Designing a minibinder against a phosphoglycerate mutase

The chemical problem at this site on phosphoglycerate mutase from Ligilactobacillus was to satisfy polar and nonpolar groups side by side. The backbone of a β-strand offered hydrogen bonds, while the aromatic and aliphatic side chains around it called for a close-fitting, oily partner.

Target sequence: MGTIHFYIARHGQTRVNRLARLQGTTDSALTVRGLMNARSLGRRLANVRFNAIFASNLKRTQETADNIIQMNSFPDPPRFFLSDLREFDFGKYEEVRKRSLLPNALWTLGPIQILRTAFGHKHANGLVDLFDRMANDVRLESSEELSQRMRQTLEAIARVYQEGEPNILIVTHGLILSSFIESLGGNVPLLLVKNTDIVRIDYDQEKFMIVNSNSLEKKR

Starting binder, 68 residues: MKGFLAFDDPLSEDITEIFALFHEATHADQMEVRRRHHEWVDQGYKGQELIEALLRLLRAQKARRDAQ

All structures and outcomes were computed, so every statement about binding is a prediction from a modelled interface.

In the starting design, binder Leu5 and Phe7 paired as a short strand with the backbone of target Arg79, Phe81 and Ser83. The binder's first helix laid Phe19 against target Phe54, Phe80, Leu82 and Val160. Each trial mutated the running best, initially this design, and was compared with it.

Trial 1. L5I+A6N+P10I+F22L altered four binder residues. Leu5, besides pairing with the target strand, had packed against target Phe80, Ala6 against Phe81, and Phe22 against Pro78 and Phe80, while Pro10 had grazed Ser83 and Asp84. What the set did to predicted binding was weaken it greatly. No reliable complex emerged, and the loss could not be assigned to any one mutation.

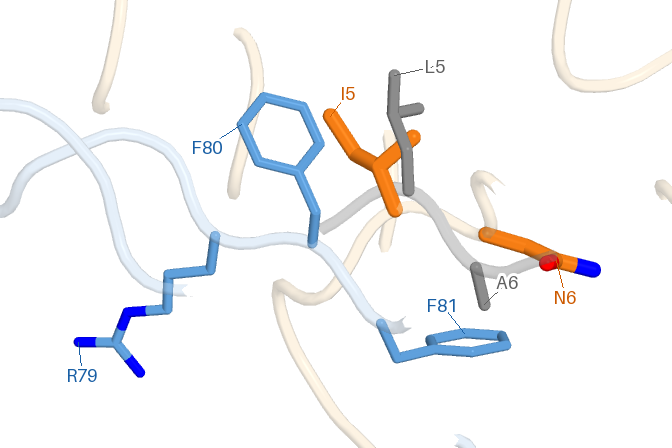
L5I and A6N beside target Arg79, Phe80 and Phe81, with old side chains gray, new ones orange and target residues blue. Throughout, dashed lines are the polar contacts of just the one model drawn; the discussion ignores those that don't recur across predictions.

Trial 2. R34M replaced an arginine in the binder's second helix that had only brushed target Pro78. This mutation hurt predicted binding severely, and the binder could not be placed with confidence. So faint an original contact did not explain the result.

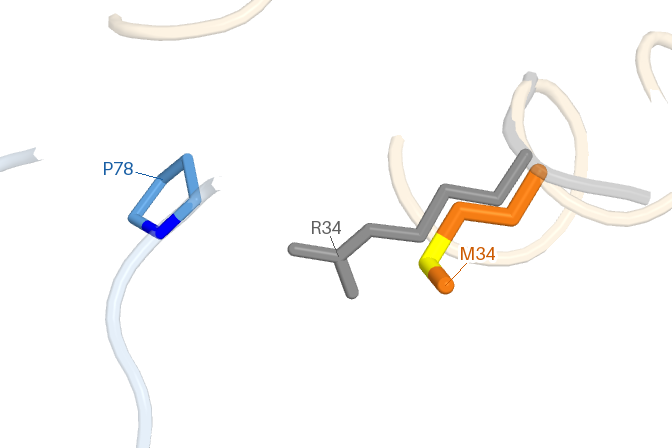
R34M near target Pro78, overlaid on the earlier pose.

Trial 3. L5Q+D8N+A20L+H23F changed the strand residue Leu5 along with Asp8, which had hydrogen-bonded to target Asn57 and Ser83. In the binder's first helix, Ala20 had grazed target Val160, and His23 had rested on Val160 and Tyr161. The takeaway was that predicted binding deteriorated sharply, with no dependable pose. A polar glutamine beside target Phe80 was one possible cause among four.

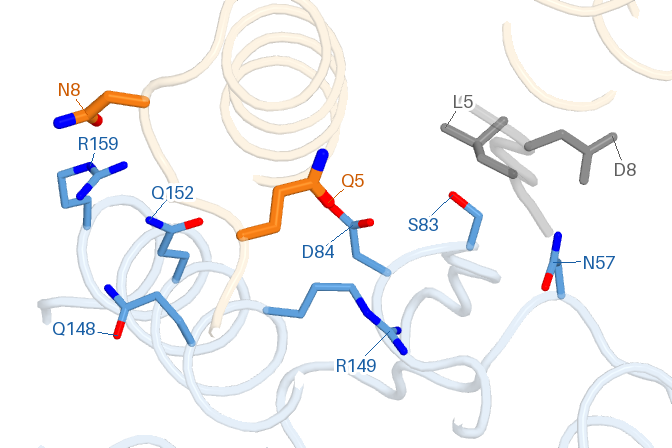
L5Q and D8N overlaid on the earlier pose, with target residues including Asn57, Ser83 and Asp84.

Trial 4. A6K put a long, positively charged side chain on the binder strand, where a methyl group had met target Phe81. Its effect on modelled binding was to weaken it greatly. The arrangement of the complex became uncertain, suggesting that lysine suited this spot poorly in this design, though size and charge could not be separated.

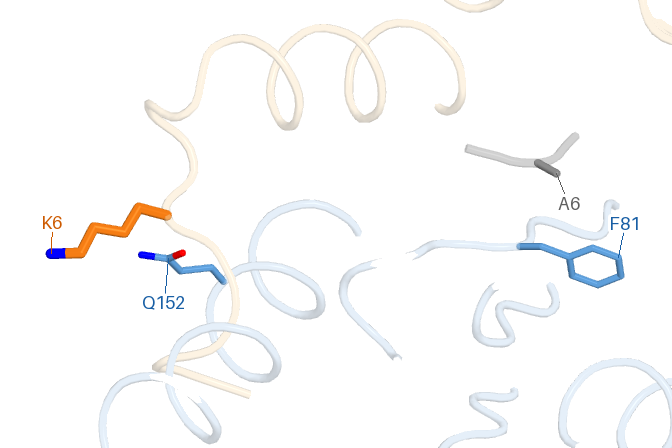
A6K overlaid on the earlier pose, near target Phe81 and Gln152.

Trial 5. L5S exchanged the leucine lying against target Phe80 for a small polar residue. The mutation did heavy damage to predicted binding, leaving no credible pose. Serine could in principle form the same backbone hydrogen bonds, so the likely loss was the nonpolar cover that leucine had given the aromatic ring.

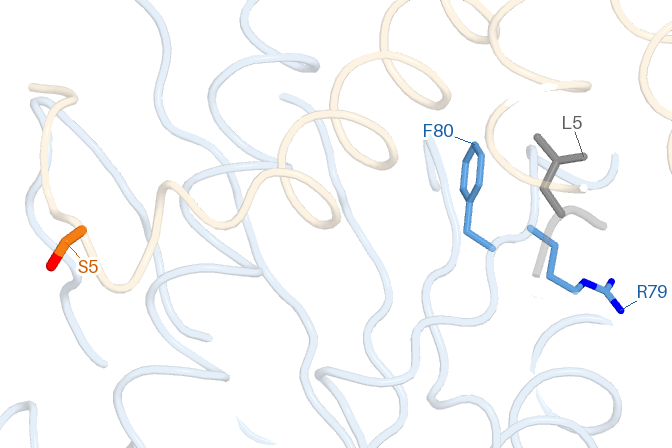
L5S overlaid on the earlier pose, beside target Arg79 and Phe80.

Trial 6. E49A removed a negative charge from the binder's third helix, at a position with no persistent target contact. The upshot was that predicted binding improved, and the variant became the running best. Ala49 made no lasting contact either, so the interface did not account for the gain. An indirect effect, such as alanine's preference for helices, was conceivable.

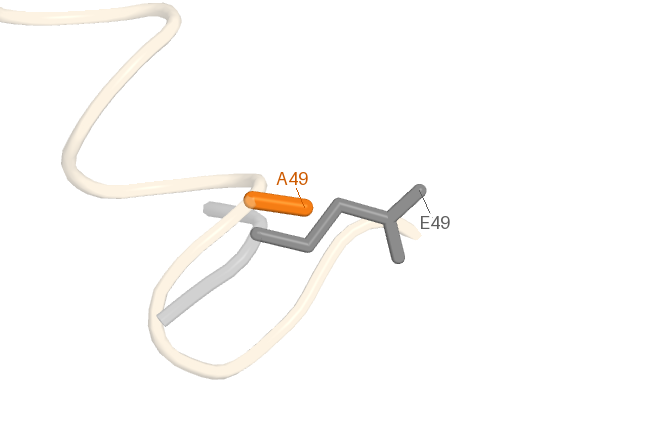
E49A, with no target residue close enough to be drawn.

Trial 7. R34Y returned to binder Arg34, which had no steady contact with the target in the running best. What it did to predicted binding was strengthen it greatly, and it was carried forward with E49A. Tyr34 formed a hydrogen bond to the backbone of target Arg79. Its rigid ring probably held the hydroxyl in a position that flexible arginine did not maintain, and methionine had offered no comparable group.

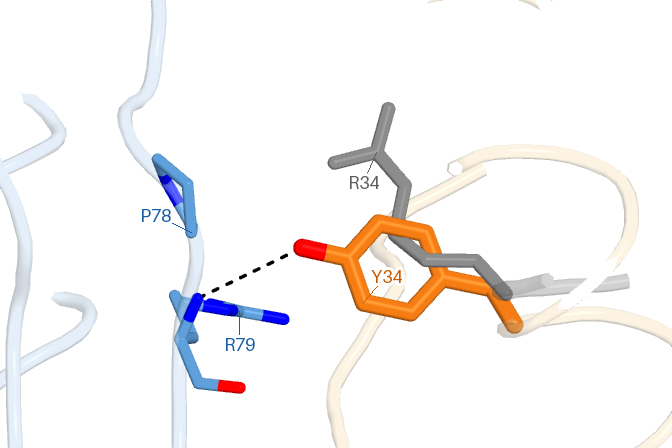
R34Y beside target Pro78 and Arg79.

Trial 8. A6E introduced a carboxylate where binder Ala6 had packed against target Phe81. It hurt predicted binding badly, and no trustworthy pose was found. Since lysine had also fared poorly, the sign of the charge seemed not to be the issue. Neither long, charged side chain had been accommodated as a lone change.

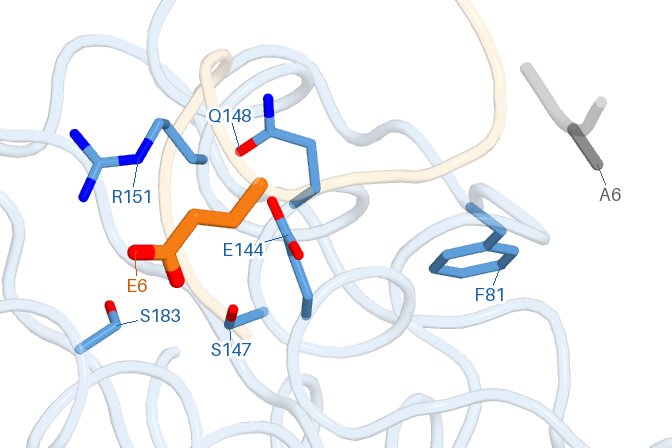
A6E overlaid on the earlier pose, with target residues including Phe81, Glu144 and Arg151.

Trial 9. L5M offered a nonpolar, unbranched substitute for the leucine on target Phe80. Here predicted binding deteriorated, though less drastically than with serine. Met5 retained both that packing and the backbone bonds to target Arg79 and Phe81. The contacts thus gave no clear reason, although a more flexible chain may have fitted less snugly.

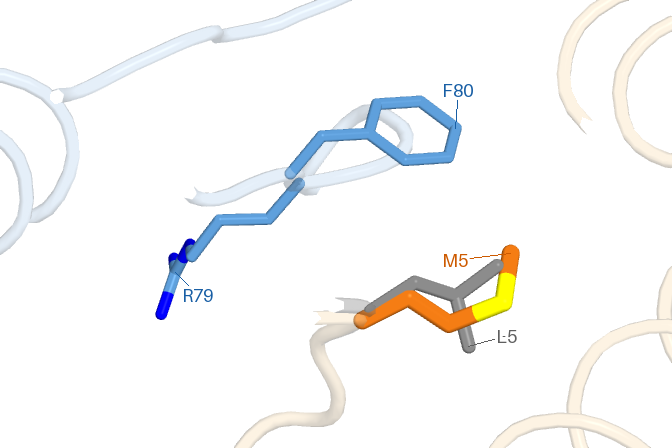
L5M beside target Arg79 and Phe80.

Trial 10. F4L removed the aromatic ring just before the binder strand, which had lain against target Arg79 and Phe81. The effect on predicted binding was a large weakening, and the pose became unreliable. A flat ring can stack against both an arginine and another ring, which leucine was probably unable to mimic.

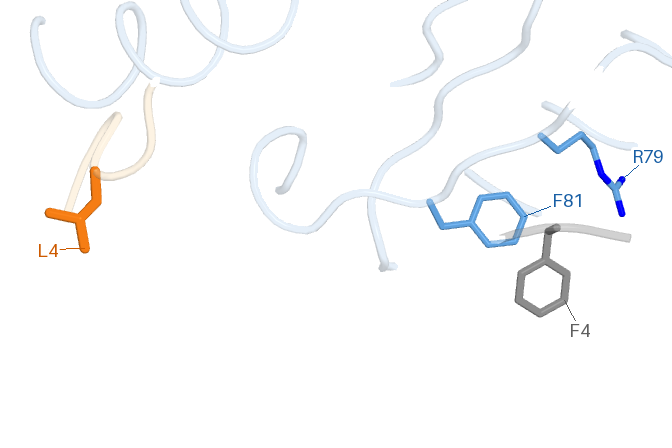
F4L overlaid on the earlier pose, beside target Arg79 and Phe81.

Trial 11. G3E+F7H+P10I+L11I changed the binder strand and its flanking loops. Gly3 had made a backbone hydrogen bond to target Arg79, Phe7 had packed against Leu82, and Pro10 had skimmed Ser83 and Asp84. Leu11 had bonded through its backbone to target Asp84 and leaned on Thr153 and Ala156. The combination greatly harmed predicted binding. With no convincing complex, the individual effects remained unresolved.

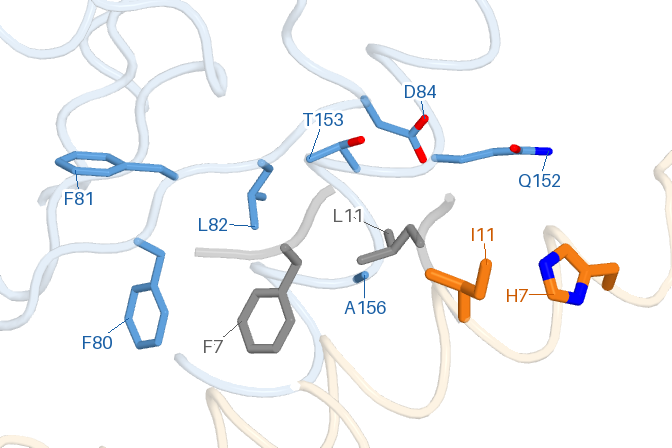
L11I and F7H overlaid on the earlier pose, with target residues including Leu82, Asp84, Thr153 and Ala156.

Trial 12. F7L shrank the binder residue that paired with target Phe81 and Ser83 and packed against Leu82. The outcome was that predicted binding fell steeply. Leu7 kept all those contacts, but binder Asp8 lost its hydrogen bond to target Asn57, and binder Leu11 its packing on Thr153. The altered shape may have shifted the adjoining loop.

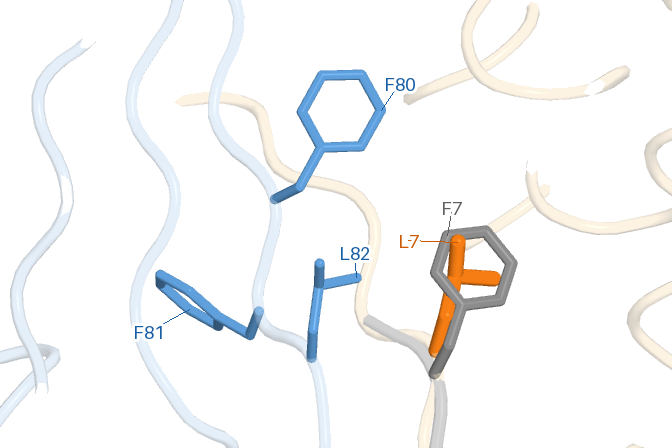
F7L beside target Phe80, Phe81 and Leu82.

Trial 13. L11K placed a charge at the binder loop position that had packed against target Thr153 and Ala156. What this did to predicted binding was weaken it severely, leaving the binder without a well-defined placement. This small patch on a target helix probably favored a compact hydrocarbon over an ammonium group that needs water.

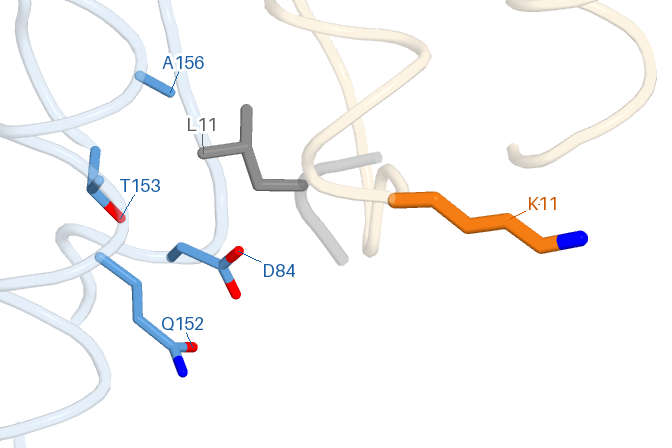
L11K near target Asp84, Gln152, Thr153 and Ala156.

Trial 14. G3R+A6E+H23K+H27R introduced four charged residues. Binder Gly3 had hydrogen-bonded to target Arg79, Ala6 had met Phe81, His23 had packed against Val160 and Tyr161, and His27 had made no steady contact. The set helped predicted binding and became the running best. Lys23 bonded to the backbone of target Val160 while packing on Tyr161, Arg27 bonded to the backbone of Asp76, and Glu6 packed against Asn57 and Phe81. Arg3 merely grazed target Asp76 and Arg79. Binder Lys2 lost its packing on target Arg79, and binder Glu13 its salt bridge to Arg159. The new hydrogen bonds may have outweighed these losses, but no mutation could be credited individually. A6E, damaging alone, was evidently tolerated in this company.

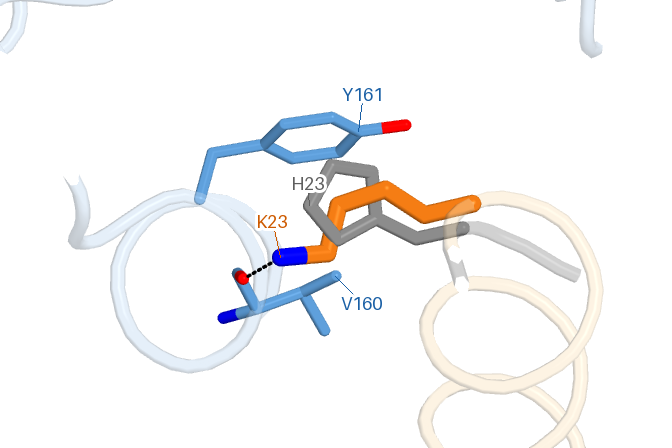
H23K beside target Val160 and Tyr161.

Trial 15. P10A replaced the binder loop proline that lightly touched target Ser83 and Asp84. The takeaway was a steep decline in predicted binding, with no secure pose. Because the direct contact had been so slight, proline more likely served by restraining the loop that presented Asp8, Asp9 and Leu11 to the target.

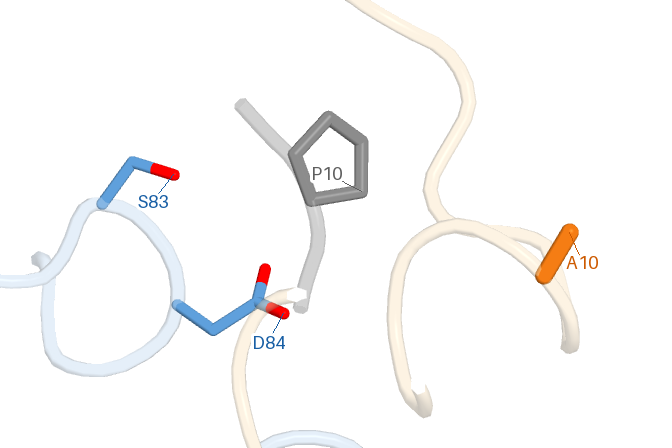
P10A overlaid on the earlier pose, near target Ser83 and Asp84.

Trial 16. L5I+E6L+F7I+R27K rewrote the binder strand, where Leu5 had packed against target Phe80, Glu6 against Asn57 and Phe81, and Phe7 against Leu82. It also replaced the arginine bonded to target Asp76. What it did to predicted binding was leave it about the same, and the running best was retained. The new strand residues preserved the packing and pairing, but Lys27 made no steady contact and binder Leu11 no longer packed against target Ala156. Isoleucine's preference for β-strands might explain why Ile7 was tolerated where Leu7 had not been, although the accompanying mutations could have compensated.

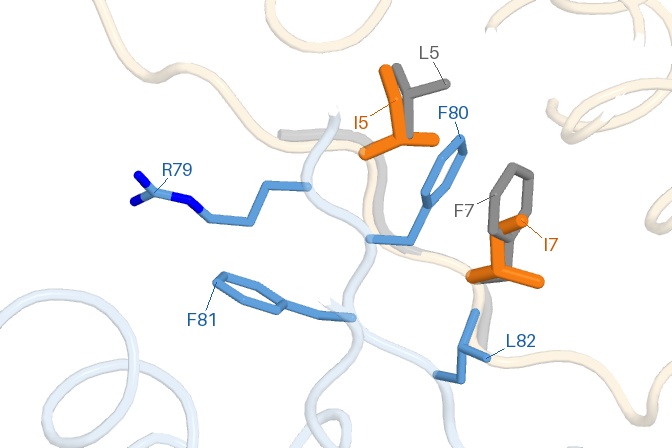
F7I and L5I beside target Arg79, Phe80, Phe81 and Leu82.

The best design overall came from trial 14 and carried G3R+A6E+H23K+H27R+R34Y+E49A. Its interface was modelled with confidence, and its predicted binding was far better than that of the start.

Final sequence: MKRFLEFDDPLSEDITEIFALFKEATRADQMEVYRRHHEWVDQGYKGQALIEALLRLLRAQKARRDAQ

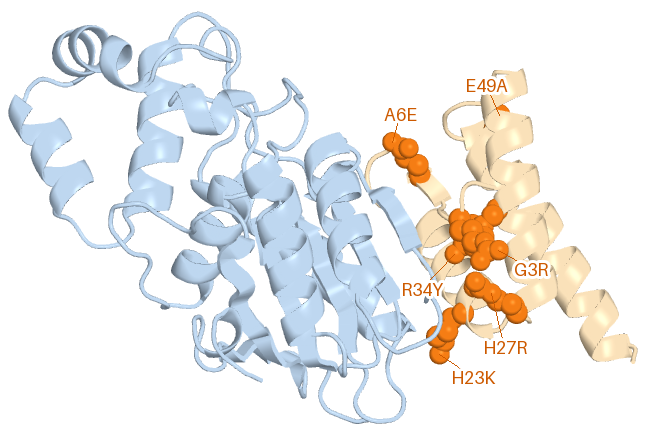
The final complex, with the target pale blue, the binder pale orange and side chains that differ from the start as orange spheres.

For this target, the predictions favored a binder strand paired with the backbone of Arg79, Phe81 and Ser83 and supported by well-shaped nonpolar side chains. On the binder, that meant an aromatic ring at position 4, leucine at 5 and phenylalanine at 7, with isoleucines at 5 and 7 tolerated in one combination. The following loop did best with proline at 10 and leucine at 11, facing target Thr153 and Ala156. Binder Asp8 and Asp9 supplied hydrogen bonds, and Phe19 and Phe22 covered the surface around target Phe80, although none of these four was tested alone.

Around this core, the predictions favored side chains able to hydrogen-bond to the target backbone. The clearest case was binder Tyr34 at target Arg79, whereas Lys23 at Val160 and Arg27 at Asp76 were supported only as part of a set. The models argued against a small polar residue or methionine at binder position 5, leucine at 4 or 7, alanine at 10, lysine at 11 and methionine at 34. A charge at position 6 was disfavored as a lone change and accepted only alongside other mutations.